Mutating a minibinder against a Pseudomonas helix-turn-helix protein

The target was an HTH cro/C1-type domain-containing protein from Pseudomonas, or possibly one domain of it: MKKKSTSKKHRPFNALREARNKLGLSQLELAIEFDVARTTIITAEKTSPRPWMTIACLGLGSLMFVDQGVKTLSGERFSSLRERLGLTPGSLGSKLGFAESTIMTWERTSPPAWAHPAMIGLTVLSLVG

The starting design was a 73-residue minibinder: SDDDDDDDDEDDGDEVRFIRRLQRLKRRFGRNPAAFRSFSPKNQRFFRKIIRMLYKFGVIDDAKFRTLMRQAA

Modelled complex:
Amino acid sequence: MKKKSTSKKHRPFNALREARNKLGLSQLELAIEFDVARTTIITAEKTSPRPWMTIACLGLGSLMFVDQGVKTLSGERFSSLRERLGLTPGSLGSKLGFAESTIMTWERTSPPAWAHPAMIGLTVLSLVG
Amino acid sequence: SDDDDDDDDEDDGDEVRFIRRLQRLKRRFGRNPAAFRSFSPKNQRFFRKIIRMLYKFGVIDDAKFRTLMRQAA
């Protein structure tokens, strides 16, 4: 008879869980930083993260490393950052996991709170491209 | 020159400043890694912190990390 072990609670690899653990944040704390429901984080860690989630974690970690906070972006500021990165609304949407029309709507109104760390994450990733 | 303007633009706000700073440092470093020695001490620490974050998140492997940190020494 095999001994019971904690391995029966072993979770499969999940990039969002790993990124969150590297940040030292609970699921609730990460949800607060991104301004999403905690269940959004829980579900993504049980299934698979959307592209923006892991990118935004890298951005959040980078901001924390340099002692800078997250800022709310206006639609105009969000559009300006996209242009500075050399991205069209379509290509930014592809990188974050959203339709072009969603990006354009955010630029006319306001993006989600996690957009700032996501744009930082894209900038940090470009260092190696 | 554009390298003399580290804190010149209050209208950009903090949300733009990180991106502008990293893009400028990346451009100079990419052209010639020796340019790192001319970065201000604050910019040197910033750039090395970003390299460490890339490594921590698994974006770059050990060999790339060692190369970048040597170049940014």

The site was a largely helical, nonpolar surface of the target. The binder's first helix lay along target L81, R84, I120, T123 and V124, with its acidic beginning near target K71 and R77. The third helix and the following loop covered a patch around target L23, L58 and F65, along with target V124 to V128. All structures and effects on binding described here were predicted by a model, so they are plausible estimates and not measurements. Each variant was made from the best design so far, called the baseline, and compared with it. Mutations always refer to the binder.

The first variant was R20T/I60M. R20, in the first helix, lay against the similarly charged target R84, and I60, in the loop after the third helix, rested on target V128. Predicted binding was much weaker, and the starting design remained the baseline. The model could not place the variant reliably, which left no contacts to show which mutation was responsible.

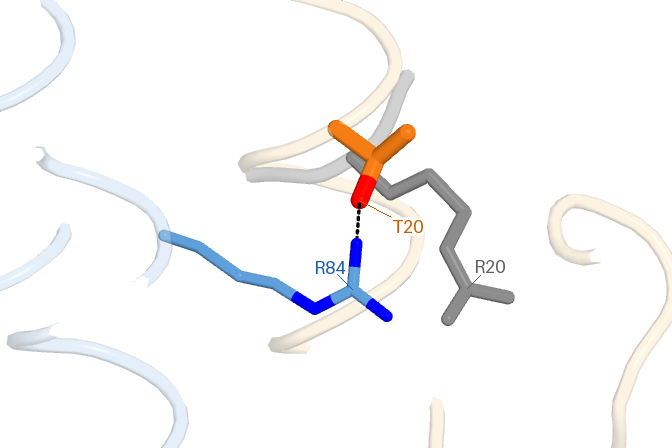
R20T beside target R84, with the old side chain in gray, the new one in orange and the target in blue. The close-ups each come from a single predicted structure, whose polar contacts are dashed; the text counts only contacts that most of the models share.

K56L changed a third-helix lysine that leaned on target K22 and hydrogen-bonded to it through both side chain and backbone. This variant came out far ahead in the prediction and became the baseline. L56 kept only the backbone hydrogen bond. Removing a positive charge from beside another lysine may have been worth more than the lost side-chain bond.

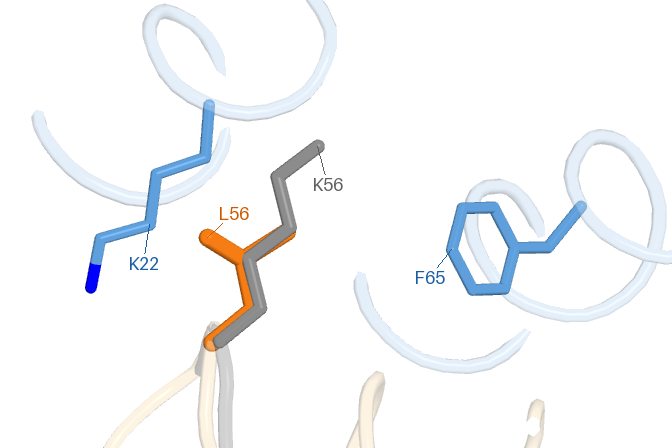
K56L with target K22 and F65.

I19V/K49H/M53Q altered both contacting helices. I19 sat among target L81, R84, M119, I120 and T123, K49 touched target F65, and M53 lay across target L58, G61, S62 and F65. The variant was expected to be a stronger binder, and all three mutations were carried forward. V19 retained target L81, R84 and T123, H49 stayed on target F65, and Q53 only grazed its neighbors. Binder E15 meanwhile gained a salt bridge to target K71. Slightly smaller side chains may have let the helices settle differently, but no single mutation could be credited.

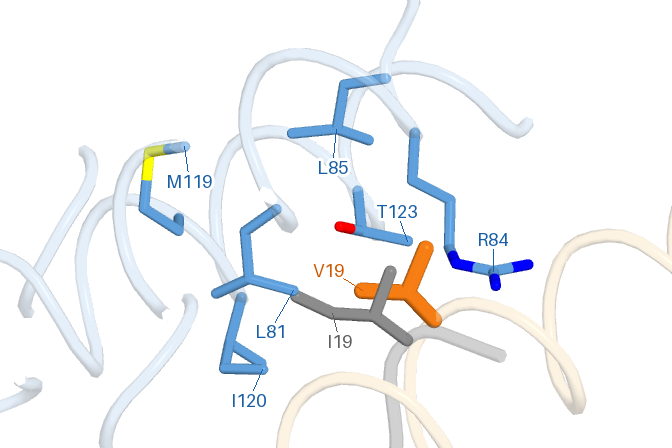
I19V among target L81, R84, L85, M119, I120 and T123.

G13P replaced a loop glycine, just before the first helix, that brushed target R77. Predicted binding was essentially unchanged, and the baseline stood. The proline ring made firmer contact with target R77, evidently without adding much on its own.

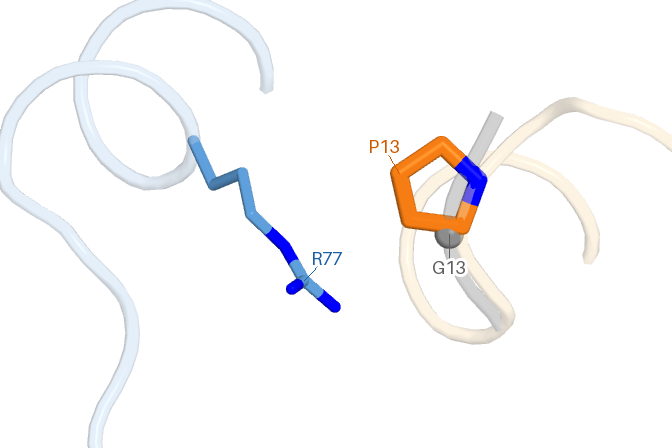
G13P next to target R77.

In F18L/R20V/L54I, the original F18 bridged target S62, V66, I120 and V124, R20 was near target R84, and L54 in the third helix covered target V124, L125 and L127. The variant fell far behind in the prediction and was dropped. V20 rested on target R84 without repulsion, but L18 traded target V124 for L63, and I54 only skimmed target V124 and V128. Poorer packing around V124 was a plausible cause, although the three mutations were not separated.

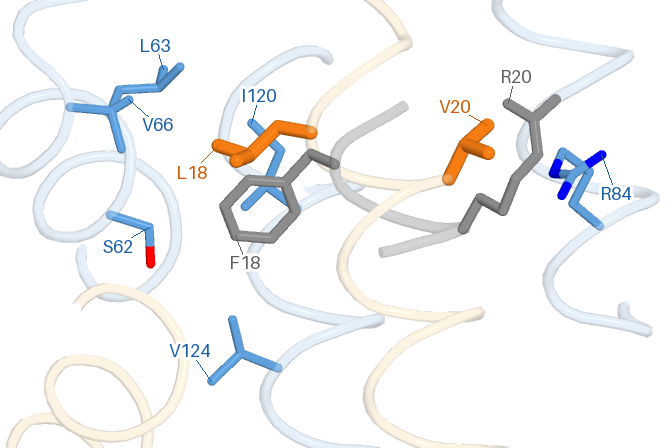
F18L and R20V with target S62, L63, V66, R84, I120 and V124.

L22Y put an aromatic ring where a first-helix leucine contacted target T123 and V124. It was expected to be a much weaker binder and was not kept. Y22 preserved both contacts and added hydrogen bonds to the backbone of target V124 and L127, so the contacts did not explain the loss. The larger ring may have crowded the interface, or its hydroxyl may have been costly to bury.

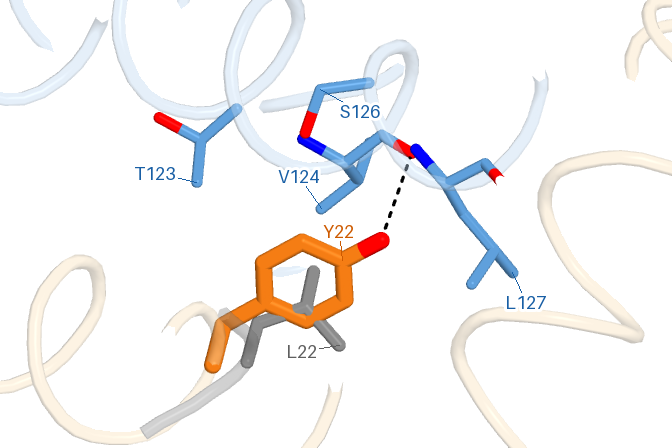
L22Y with target T123, V124, S126 and L127.

Q23M/Q53D changed two lightly engaged glutamines, Q23 near target R84 and L85, and Q53 near target L58, G61 and S62. Predicted binding weakened sharply, leaving the baseline in place. Both new side chains also made only faint contact, while binder F18 lost target V124. Aspartate forms helices poorly and would have brought a charge to an uncharged patch, but Q23M could also have contributed.

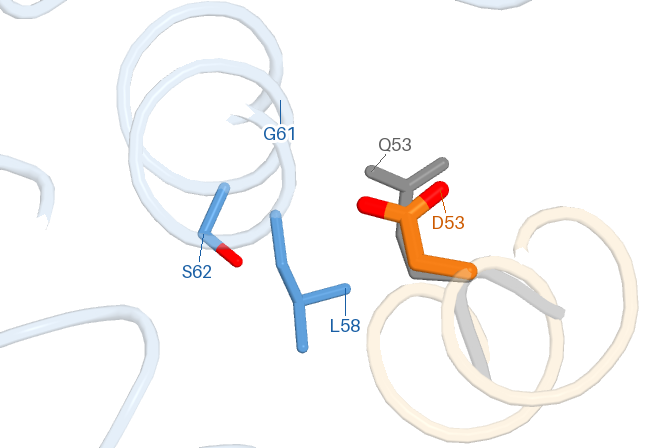
Q53D facing target L58, G61 and S62.

V19I restored the original isoleucine in place of the valine that sat against target L81, R84 and T123. This variant came out far behind in the prediction, with no dependable bound structure, and V19 stayed. The result isolated position 19 and showed that valine was favored in this background. Since isoleucine had been accommodated alongside K49 and M53, the room for its extra carbon may have depended on the rest of the interface.

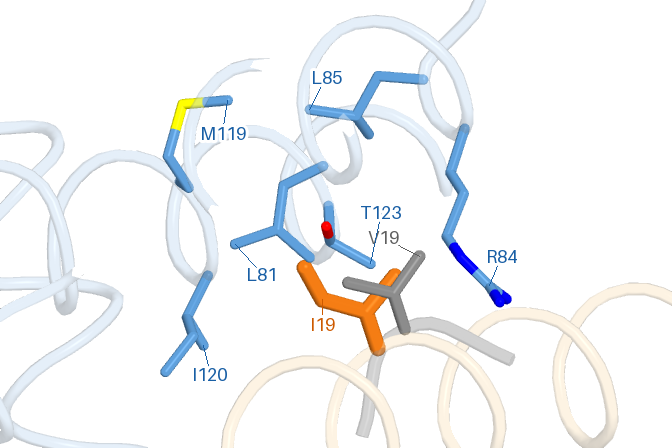
V19I among target L81, R84, L85, M119, I120 and T123.

I50V shortened a third-helix side chain that touched target V124. The baseline was retained, as predicted binding was much weaker. V50 still reached target V124, so no lost contact accounted for the drop. One carbon less may have loosened the packing against the target or within the binder.

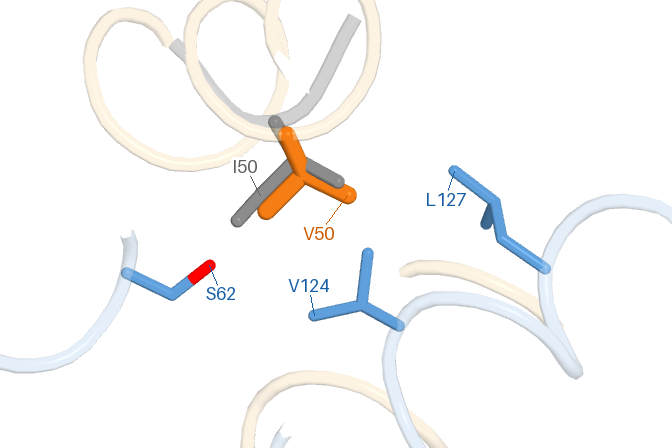
I50V with target S62, V124 and L127.

F47Y/F57H/I60V involved three nonpolar contacts. In the third helix, F47 lay on target L127 and F57 nestled among target A19, L23, C57 and L58, while I60 met target V128. The variant was expected to be a weaker binder and was set aside. Y47 and V60 kept their partners, but H57 no longer reached target L23, and binder F18 lost target V124. A smaller, more polar ring probably suited the nonpolar pocket less well, though the other mutations may have shared the cost.

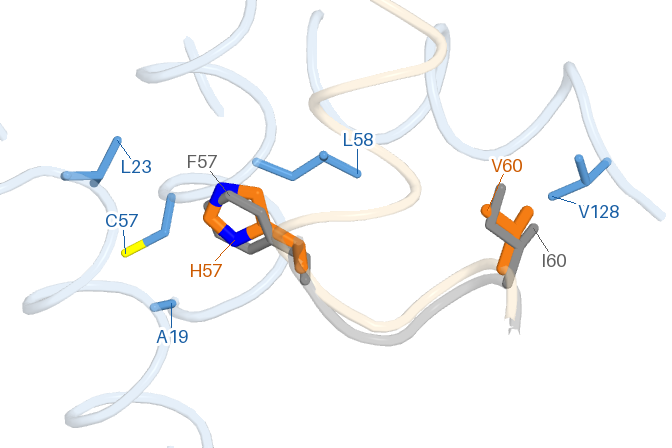
F57H and I60V with target A19, L23, C57, L58 and V128.

G13S/F57L changed the glycine near target R77 and the phenylalanine in the pocket by target L23 and L58. It finished far behind in the prediction and was discarded. The binder adopted a different pose, with L57 on target I120 and T123, and S13 faintly touching target F13 and A15. Leucine may have been unable to hold the original pocket, although an effect of the serine could not be excluded.

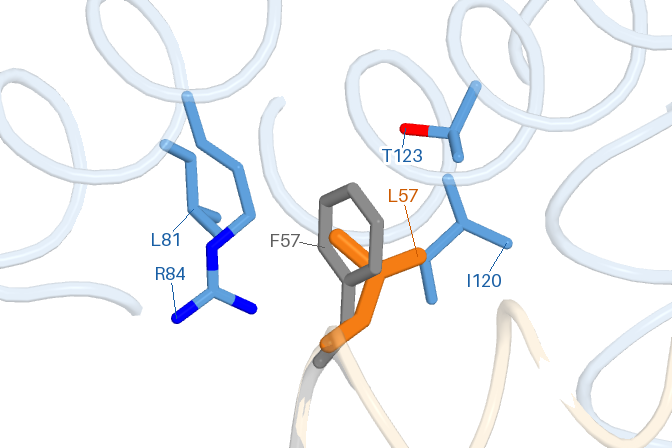
F57L with target L81, R84, I120 and T123, with the old binder laid onto the new pose.

F57E changed only the ring that contacted target A19, L23, C57 and L58. Predicted binding was much weaker, and F57 was retained. The model found no convincing placement for this binder. A carboxylate would be expensive to bury among nonpolar side chains, and together with the histidine and leucine variants, this suggested that the pocket called for a large hydrophobic ring.

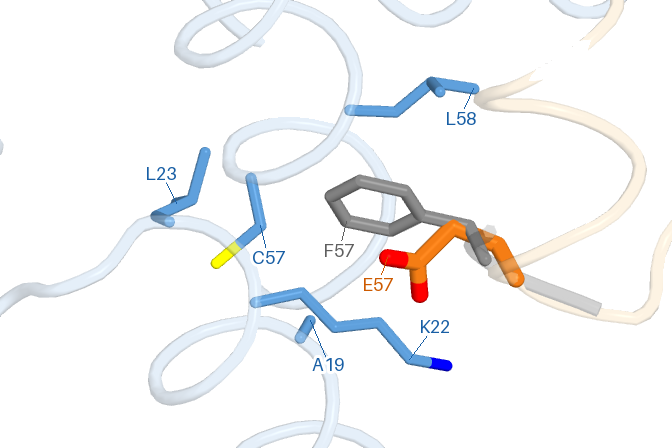
F57E with target A19, K22, L23, C57 and L58.

E10A/V16E/F46I spanned three parts of the binder. E10, in the opening loop, had no consistent partner, V16 in the first helix grazed target L81 and R84, and F46 in the third lay on target F65 and V66. The variant was expected to be a far weaker binder and was not carried forward. Its position on the target was uncertain, so the cause remained open. A charge beside target L81 and the loss of the ring at position 46 were both candidates.

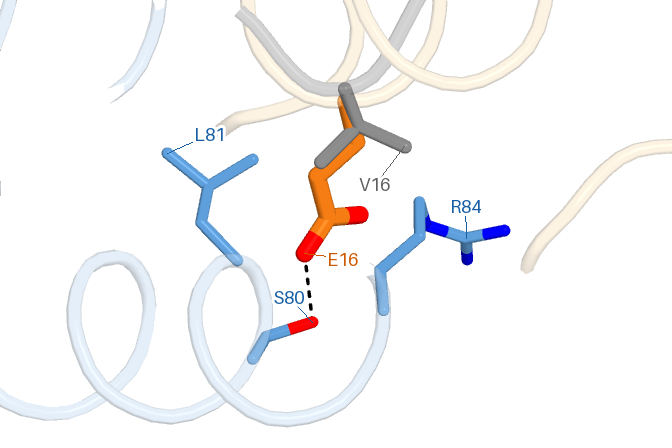
V16E near target S80, L81 and R84.

G13P/D14P replaced the glycine near target R77 and the aspartate that began the first helix and touched target Q68. This variant came out ahead in the prediction and became the baseline. P13 rested on target R77, while P14 lightly touched target Q68, K71 and R77. Because G13P alone had been neutral, the gain pointed to D14P, by itself or in concert with P13. Proline is well suited to the start of a helix, and it may have stiffened this segment in a shape that fitted the target.

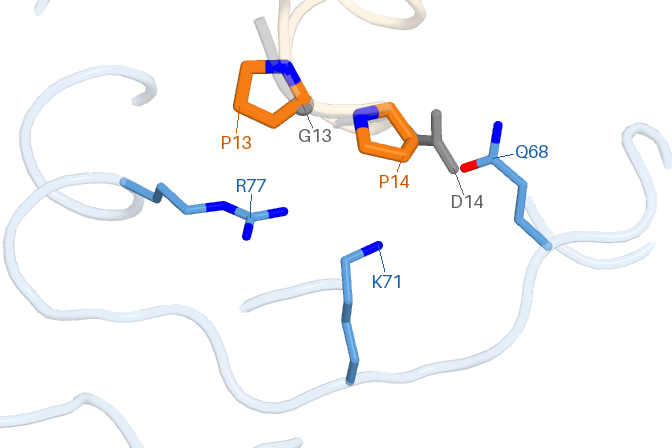
D14P and G13P with target Q68, K71 and R77.

K42L/F46I altered two third-helix residues. K42 had no lasting contact with the target, whereas F46 lay on target F65 and V66. Predicted binding was much weaker, and neither mutation was kept. L42 remained unengaged and I46 kept both partners, but binder F18 and L22 lost target V124, and binder E15 lost target L81. Losing the ring may have shifted the helices. Both variants containing F46I fared badly, although neither tested it alone.

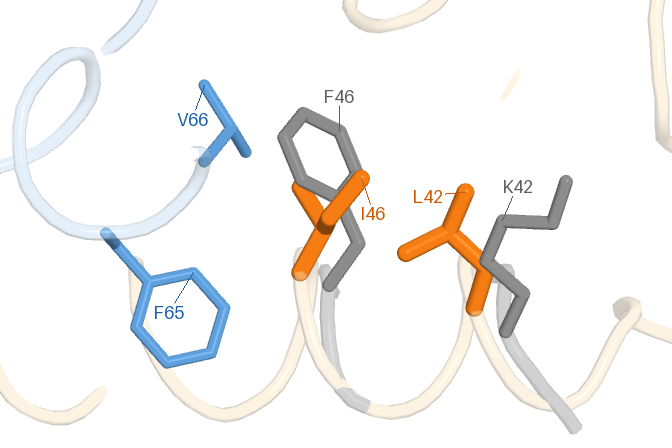
F46I and K42L, with target F65 and V66.

D11G/G30R changed an aspartate in the opening loop and a glycine late in the first helix, neither of which consistently touched the target. The variant came out about level in the prediction, and the baseline was unchanged. G11 stayed free. R30 hydrogen-bonded to the backbone of target S126 and L127, while binder K26 stopped packing against target S126. New bonds at the rim probably added little, as they had to compete with water.

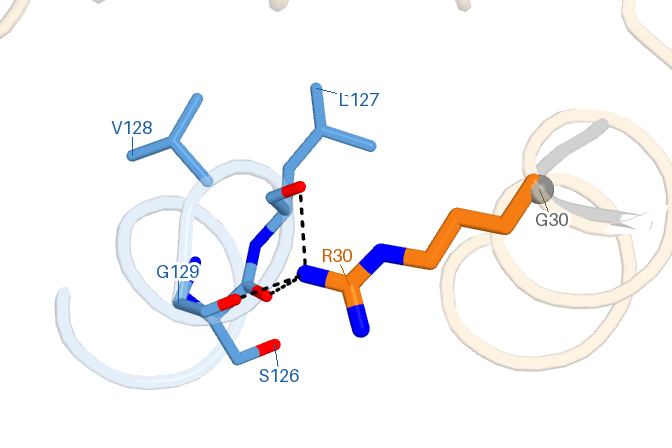
G30R with target S126, L127, V128 and G129.

The best design overall carried G13P/D14P/I19V/K49H/M53Q/K56L. It was expected to be a much stronger binder than the starting design, and its interface was modelled with confidence: SDDDDDDDDEDDPPEVRFVRRLQRLKRRFGRNPAAFRSFSPKNQRFFRHIIRQLYLFGVIDDAKFRTLMRQAA

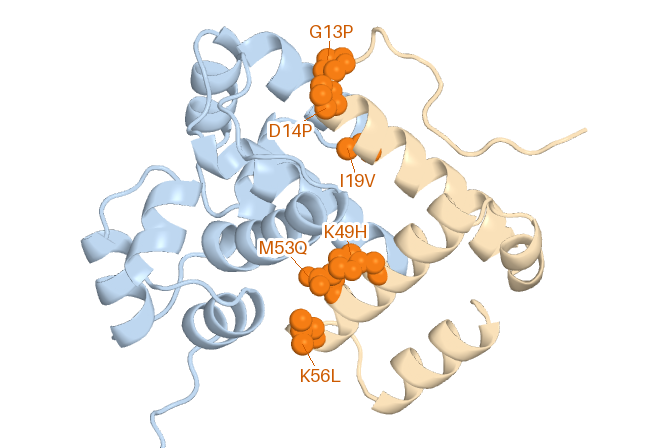
The final complex, with the target in pale blue, the binder in pale orange and the side chains that differ from the start as orange spheres.

The predictions favored a closely fitted nonpolar core. Binder F57 supplied a large aromatic ring to the pocket formed by target A19, L23, C57 and L58. Binder F18, L22, I50 and L54 surrounded target V124, and F46 covered target F65 and V66. Size mattered in both directions: valine was preferred to isoleucine at position 19, isoleucine to valine at 50, and leucine to tyrosine at 22. The support for F18, F46 and L54 was less direct, since they were only changed in combination with other residues.

At the edges, the predictions favored leucine over lysine at position 56, beside target K22, and a proline pair leading into the first helix, where binder E15 formed salt bridges with target K71 and R77. They argued against putting charge in the F57 pocket, resizing the core side chains, and counting on extra hydrogen bonds to make up for a poorer fit.